Reading a Binding Site on Cmr5, One Mutation at a Time

What are we trying to hold on to? The target is Cmr5, a type III-B CRISPR module-associated protein from Euryarchaeota, and it belongs to an RNA-guided microbial defence system. The chain shown here may be one domain of it.

Target sequence: MRTLEQIRAEFAYKKINEVKGKPFESEYARYVKNASAMILINGLGNTLAFYLSKSKKKDDESEEENAYSTLYKHINEWLNERCFCSGDAIEWIIETDSTKVFQVTQDVLALLNWMKKFAKATLKEDEDGR

Where on it does the binder sit? Mostly on helices. The site has a greasy part, with Ala37, Leu40, Ile41, Phe102 and Leu109, and a polar part, with Ser98, Thr99, Gln106 and Asn113. Near one edge lie three lysines, Lys116, Lys117 and Lys120. The binder is a small protein of 86 residues that meets this surface with its third and fourth helices and the loop between them.

Starting binder sequence: SLSYREQLVLILRELEASDNEAYRNLARELIPVVQSSKKSSAEIDSAIRQGFAKIALDDDSDNTNHFDSKHINRMMILHEQYKREQ

Computed backbone of the complex, before any changes:
Amino acid sequence: MRTLEQIRAEFAYKKINEVKGKPFESEYARYVKNASAMILINGLGNTLAFYLSKSKKKDDESEEENAYSTLYKHINEWLNERCFCSGDAIEWIIETDSTKVFQVTQDVLALLNWMKKFAKATLKEDEDGR
Amino acid sequence: SLSYREQLVLILRELEASDNEAYRNLARELIPVVQSSKKSSAEIDSAIRQGFAKIALDDDSDNTNHFDSKHINRMMILHEQYKREQ
Repeated sequence: MRTLEQIRAEFAYKKINEVKGKPFESEYARYVKNASAMILINGLGNTLAFYLSKSKKKDDESEEENAYSTLYKHINEWLNERCFCSGDAIEWIIETDSTKVFQVTQDVLALLNWMKKFAKATLKEDEDGR
Repeated sequence: SLSYREQLVLILRELEASDNEAYRNLARELIPVVQSSKKSSAEIDSAIRQGFAKIALDDDSDNTNHFDSKHINRMMILHEQYKREQ
């Protein structure tokens, strides 16, 4: 039988490998490294809203695949796979009791621990930030 | 029954017994903050969250997988309950 930690590790490994080789790889590595701290300081909902606000090109408002949109998508997919929500994570958080959101936040923090470890081991961290 | 601050100290005493040195040190730093009559509940909650966030960032240096989300979640729930009662 597989433990929940093994399931989180498998998910994290798959998602980090999706990012490997992408033009935003190093940015994603920085952002996922800091995601747990952002969630602890600002909350899960505010953190996801921040990622969503950064997922558009500044010069034409079109949606784009970038580090922020990808990180948002990965967390959202996890929430969907855990059956916490069936659609958009921010919409779910807005409508959900704060005690449940805090419990789900614990699950996301456990996932992010695996994601940052695999990102550190696998992704090129910094072409320009060191 | 126990007050908000007393319940936080009990959780921090559990954390002080952690196998992980970073969490033991954090607990020792936070207990006097929680017990200070000069700190508001918002200041206490902020100090707790910032302490855990610092450890979350430092996990990279030790290649460890031991982030403790359970204790921080319990303390965050206590603060939400305290605010609702005010």

Keep one caution in mind: the structures are models, and every verdict on binding is a prediction computed from them, not a measurement. Each candidate changes the running best, and a mutation is carried forward only if the prediction improves.

Begin with Ala56, in the binder's third helix, which only grazes the target's Ala37. In the computational model, does A56P tighten or loosen the complex? It loosens it. The model finds no reliable placement for the variant, so there are no new contacts to read. Proline generally disrupts helices, and that is a likely reason, though an inferred one. The running best stays as it was.

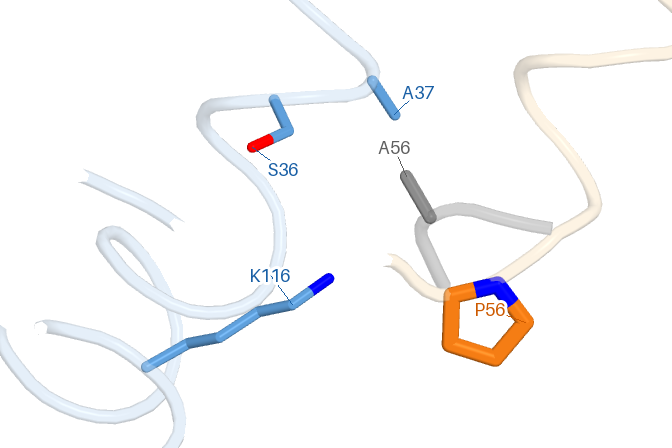
Close-up of A56P laid onto the earlier design's pose, with the old side chain in gray, the new one in orange and the target's Ser36, Ala37 and Lys116 in blue. Throughout, dashed lines are the polar contacts of just the one model drawn; some don't hold up in repeat predictions, and the text doesn't count them.

What if the same alanine, with its slight touch on Ala37, shrinks instead? Describe the predicted consequence of A56G. Decline. Again the variant has no dependable pose. Glycine makes a helix more flexible, which may be the cost here. The starting design remains the running best.

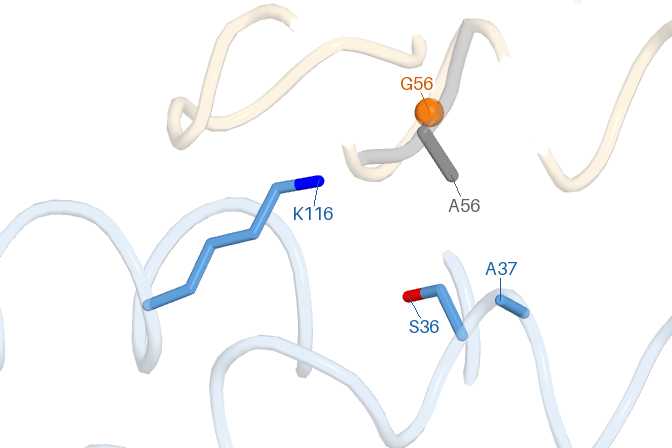
Close-up of A56G laid onto the earlier design's pose, with the target's Ser36, Ala37 and Lys116.

Now move to the loop, where Ser61 has only a marginal contact with the target's Lys120. Is S61V predicted to bind less or more avidly than the running best? More avidly, by a plain margin, so Val61 is carried forward. Yet Val61 itself holds no lasting contact. The pose shifts: the binder's Asp62 now forms a salt bridge with Lys117, and Asn63 packs on Asn113 and hydrogen-bonds to it through its own backbone. Phe67 and Ile72 lose their packing on Leu40. The contacts do not show why valine brings this about.

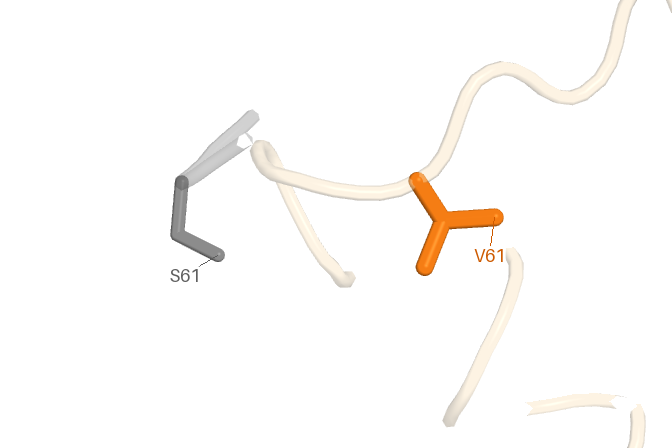
Close-up of S61V with the old binder laid onto the new pose; no target residue is close enough to be drawn.

Asn63 now has that backbone hydrogen bond to Asn113 and packs on it too. Does N63G retain, exceed or fall short of the predicted binding of the running best? It falls short. No trustworthy pose comes back, so the contacts cannot say why, and the running best keeps Asn63.

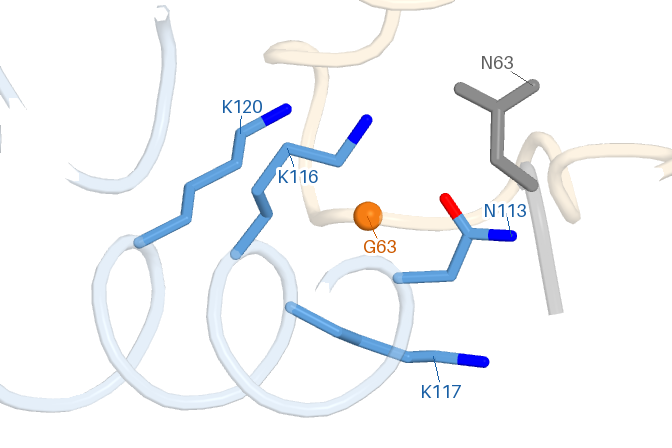
Close-up of N63G laid onto the earlier design's pose, with the target's Asn113, Lys116, Lys117 and Lys120.

Back in the third helix, Ala53 packs against the target's Ala37, Leu40 and Ile41. All three are nonpolar, so should we prioritize A53F, which offers them a large aromatic ring? No; predicted binding falls heavily. The model cannot place the variant with confidence. The likeliest reading is that there is too little room for a ring where a methyl group sat. Ala53 stays.

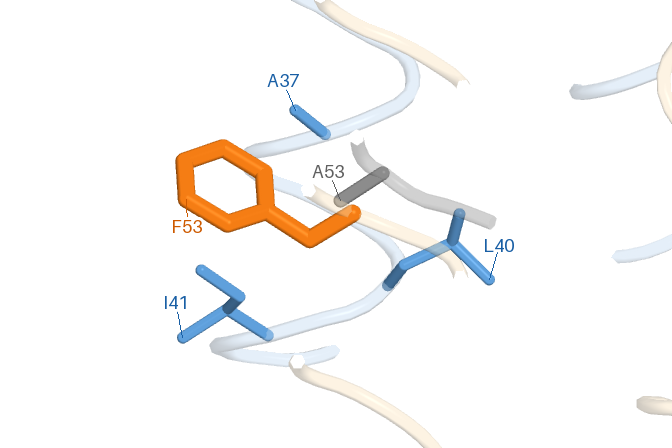
Close-up of A53F, with the target's Ala37, Leu40 and Ile41.

Return to Ala56, whose backbone now hydrogen-bonds to Lys116. True or false: relative to the running best, A56L would favor binding? False; predicted binding is about the same. Leu56 does pack on Ser36 and Ala37, and the binder's Arg49 gains packing on Leu40. But the pose shifts, and Ala53 loses its contact with Leu40, Asp62 its salt bridge with Lys117, and Asn63 its backbone bond to Asn113. Gains and losses may roughly cancel. Ala56 is kept.

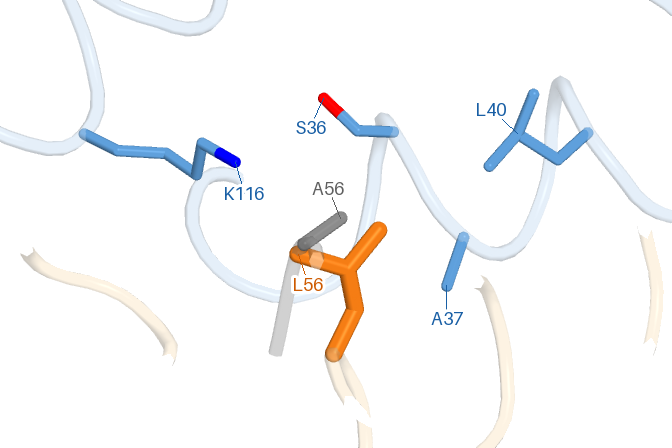
Close-up of A56L, with the target's Ser36, Ala37, Leu40 and Lys116.

If a ring is one way to fill the space at Ala53, a branched chain is another. In the model, does A53L tighten or loosen the complex, given that alanine already touches Ala37, Leu40 and Ile41? It loosens it greatly. Once more no pose can be relied on. Leucine is smaller than phenylalanine but still much larger than alanine, so crowding remains the natural inference. The running best is unchanged.

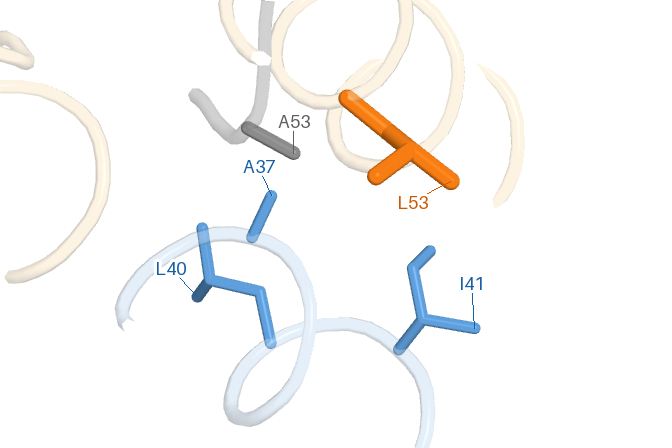
Close-up of A53L, with the target's Ala37, Leu40 and Ile41.

On the fourth helix, Glu80 does two jobs: it hydrogen-bonds to the target's Ser98 and packs on Phe102. Describe the predicted consequence of E80M. Decline. The variant's pose is uncertain, but methionine has no charge and cannot replace glutamate's hydrogen bond to Ser98, which probably matters. Glu80 stays.

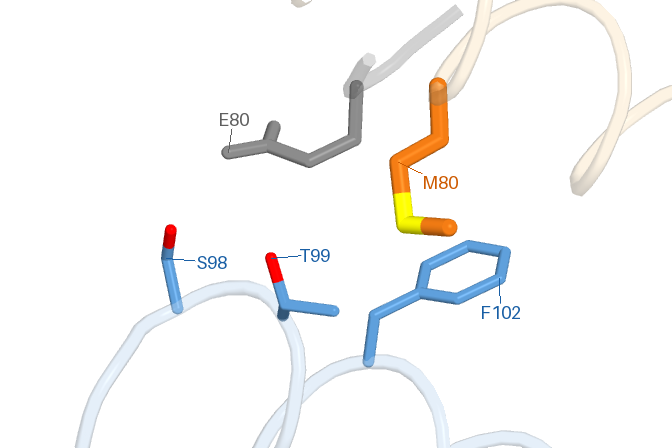
Close-up of E80M, with the target's Ser98, Thr99 and Phe102.

One stretch further up the same helix, Asn73 packs on the target's Gln106. Does N73I make the predicted binding less or more avid? Far more avid, and Ile73 joins Val61 in the running best. Ile73 still packs on Gln106 and adds Phe102 and Thr105. Nearby, Ile72 regains Leu40 and Ile77 reaches Thr99, while Arg84 gives up a hydrogen bond to Thr99. A nonpolar side chain probably suits the neighborhood of Phe102 better than a polar amide.

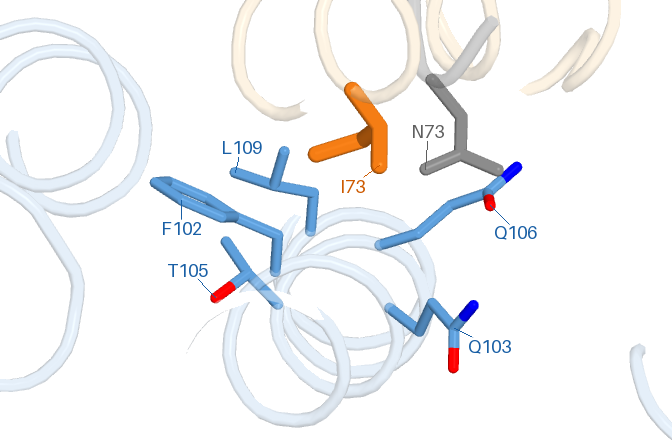
Close-up of N73I, with the target's Phe102, Gln103, Thr105, Gln106 and Leu109.

Consider Arg49 in the third helix. Its side chain hydrogen-bonds to the backbone of the target's Leu40 and also packs on that residue. Does R49N retain, exceed or fall short of the running best? It falls far short, by prediction. No firm pose emerges. Asparagine is shorter and uncharged, so it probably cannot do both of arginine's jobs. Arg49 remains.

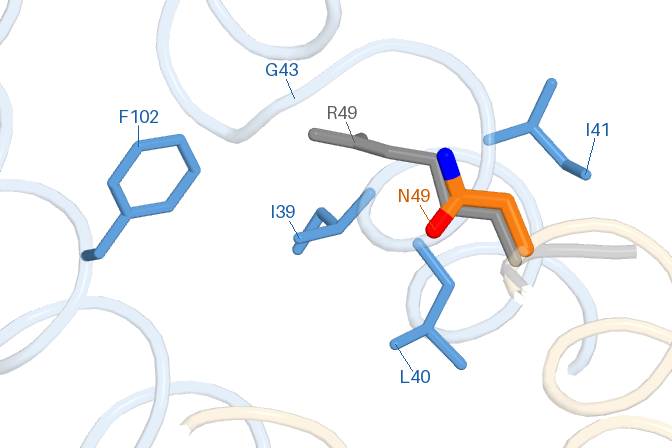
Close-up of R49N laid onto the earlier design's pose, with the target's Ile39, Leu40, Ile41, Gly43 and Phe102.

Ile72 packs on that same Leu40 from the fourth helix. Should we prioritize I72T? No; predicted binding falls. Thr72 only just reaches Leu40, and the binder's His66 gains packing and a hydrogen bond with Asn113 that do not make up the difference. Threonine is smaller and more polar, a likely drawback against leucine. Ile72 is retained.

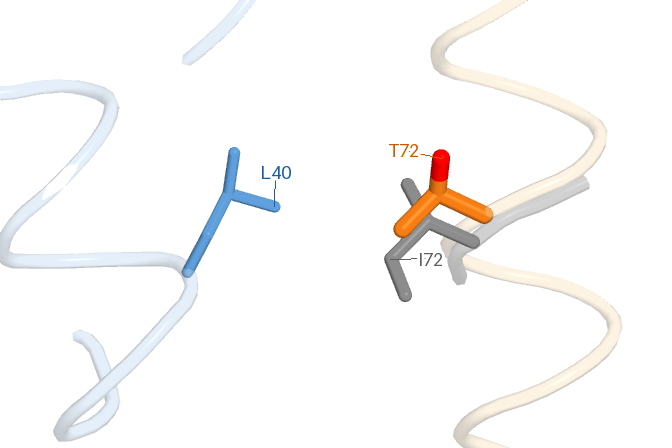
Close-up of I72T, with the target's Leu40.

What of Phe52, in the third helix, which has little more than a glancing contact with Leu40? True or false: F52I would favor predicted binding over the running best? False; it would disfavor it strongly. There is no secure pose to examine, and so slight a contact does not explain so large a loss. Phe52 stays.

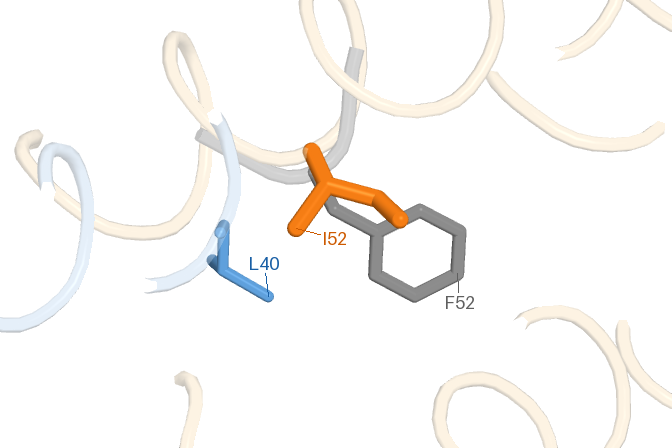
Close-up of F52I laid onto the earlier design's pose, with the target's Leu40.

In the loop, Asp62 is now only lightly in touch with Lys117. Does D62V tighten or loosen the modelled complex? It loosens it greatly. Val62 packs on Lys116, Asn63 packs on Lys120, and Phe67 gains both packing on Leu40 and a backbone hydrogen bond to Asn113, while His66 loses packing on Glu5. So a longer list of contacts need not mean a better prediction. The probable cost is a negative charge removed from beside several lysines. Asp62 is kept.

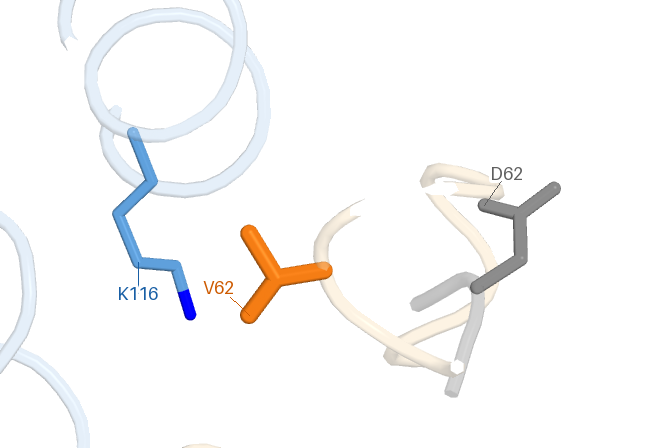
Close-up of D62V with the old binder laid onto the new pose, and the target's Lys116.

Ile73 packs on Phe102, Thr105 and Gln106. Would an aromatic do more? Describe the predicted consequence of I73Y. Decline, and a steep one. Tyr73 hydrogen-bonds to the backbone of Gln106 and packs on that residue, but loses Phe102 and Thr105. Ile77 also leaves Thr99, despite a new backbone bond from Asp59 to Lys120 and a hydrogen bond from Arg84 to Thr99. Tyrosine's larger, partly polar side chain seems a poorer fit than isoleucine. Ile73 stays.

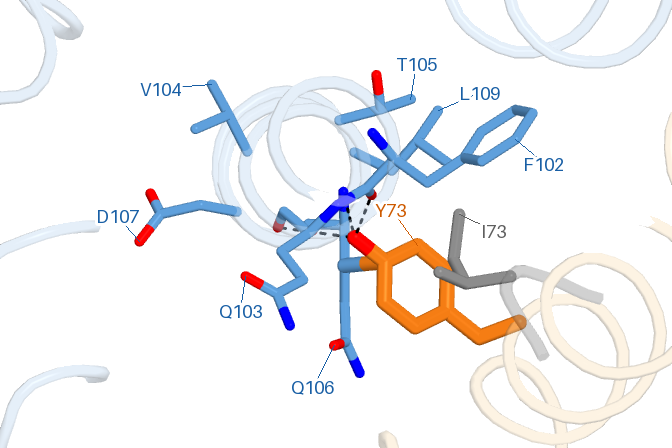
Close-up of I73Y, with the target's Phe102, Gln103, Val104, Thr105, Gln106, Asp107 and Leu109.

Here is a familiar mutation on a changed background. Asn63 still makes its backbone hydrogen bond to Asn113, but Ile73 is now in place. Is N63G predicted to bind less or more avidly than the running best? More avidly this time, so Gly63 is carried forward with Val61 and Ile73. Gly63 has no stable contact of its own. Phe67 now packs on Leu40 and makes a backbone hydrogen bond to Asn113, and Ser69 packs on Leu109, while His66 leaves Glu5. Why the verdict reverses between backgrounds is not something the contacts settle.

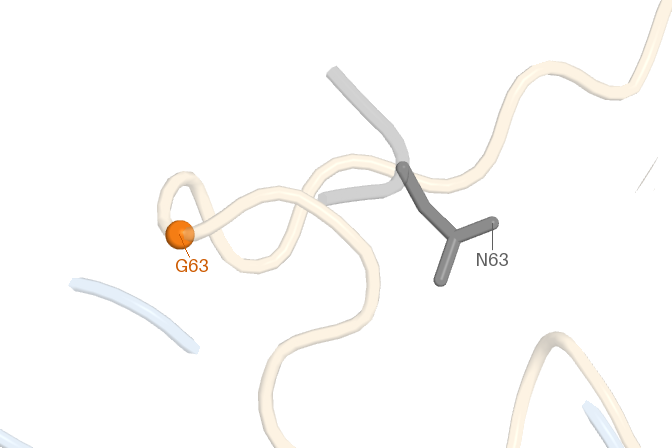
Close-up of N63G with the old binder laid onto the new pose; no target residue is close enough to be drawn.

Does the new background also change the answer at Arg49, which still bonds to the backbone of Leu40 and packs on it? Determine whether R49N retains, exceeds or falls short of the running best. It falls far short in the prediction, as before. This time the pose can be read: Asn49 makes only faint contact with Leu40 and Ile41, which fits the idea that it is too short. Arg49 stays.

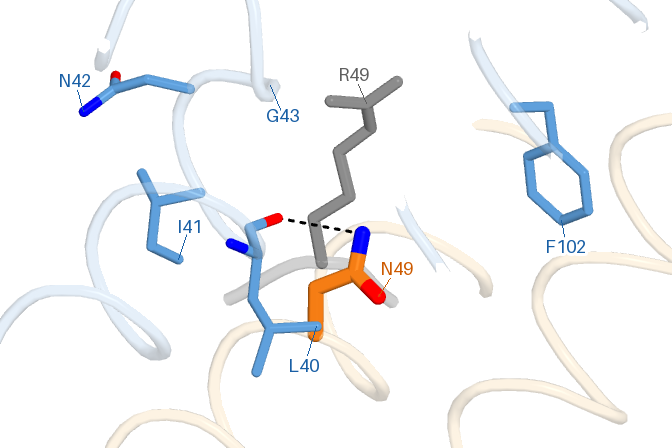
Close-up of R49N, with the target's Leu40, Ile41, Asn42, Gly43 and Phe102.

His66, in the loop, packs on the target's Asn113. Should we prioritize H66W, with its much bigger ring system? No; predicted binding falls sharply. Trp66 packs on Gln106 instead. Asp59 gains a backbone bond to Lys120 and Asp62 a salt bridge with Lys117, but Arg49 loses its packing on Leu40, and Phe67 loses both Leu40 and its backbone bond to Asn113. Tryptophan's bulk may push the neighboring contacts out of place. His66 is kept.

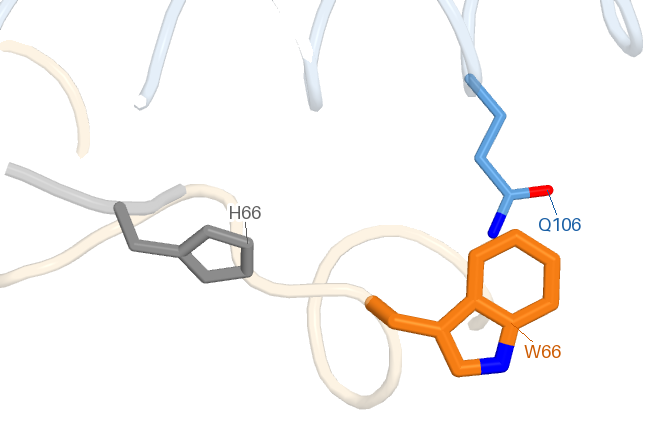
Close-up of H66W with the old binder laid onto the new pose, and the target's Gln106.

And if Arg49, with its hydrogen bond to the backbone of Leu40 and its packing there, gives way to a residue of opposite charge? True or false: R49E would favor predicted binding? False; it would disfavor it strongly. The model offers no convincing pose. Glutamate is shorter and negative where arginine is long and positive, so it is unlikely to stand in for it. The running best keeps Arg49.

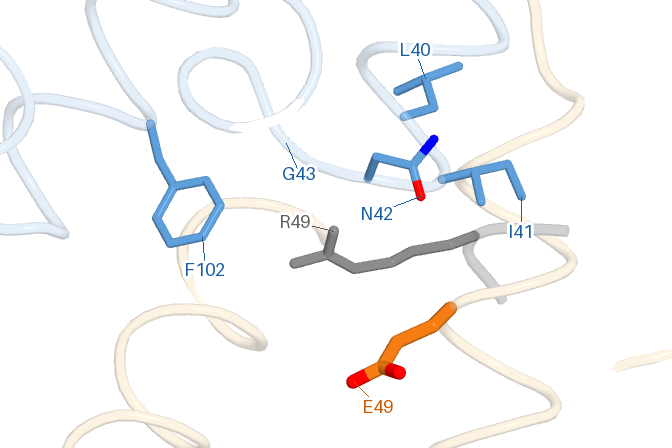
Close-up of R49E laid onto the earlier design's pose, with the target's Leu40, Ile41, Asn42, Gly43 and Phe102.

Which design comes out on top, then? The one carrying S61V, N73I and N63G, predicted to bind far better than the starting design.

Final binder sequence: SLSYREQLVLILRELEASDNEAYRNLARELIPVVQSSKKSSAEIDSAIRQGFAKIALDDDVDGTNHFDSKHIIRMMILHEQYKREQ

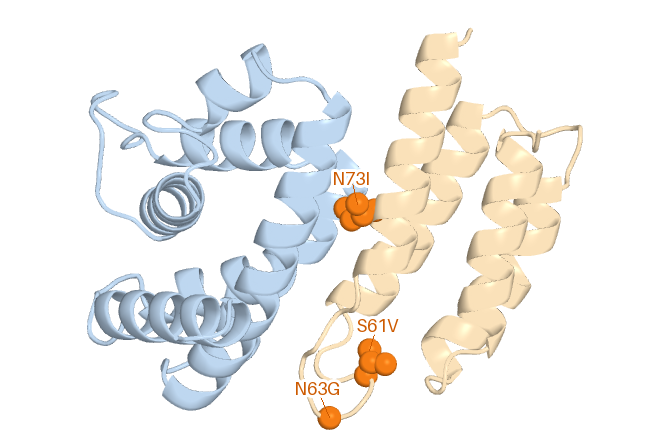
The whole final complex, with the target in pale blue, the binder in pale orange and the side chains that differ from the start as orange spheres.

What does this target want from a binder? On the third helix, the predictions favor arginine at 49, bonding to the backbone of Leu40 and packing on it; neither asparagine nor glutamate replaces it. They favor a small alanine at 53, facing Ala37 and Ile41, and warn against leucine or phenylalanine there. Position 56 tolerates leucine but not proline or glycine, so residues that suit a helix look safer. Phe52 is best left alone, though its contacts do not say why.

On the fourth helix, they favor nonpolar side chains at 72 and 73: isoleucine against Leu40, and isoleucine beside Thr105 and Gln106, where asparagine and tyrosine both do worse. Glu80 is worth keeping for its hydrogen bond to Ser98 and its packing on Phe102.

In the loop, they favor a negative charge at 62, near the lysines, and histidine rather than tryptophan at 66. Valine at 61 helps without a clear contact to credit. Glycine at 63 helps only once Ile73 is present, which is a reason to retest a rejected mutation when its surroundings change.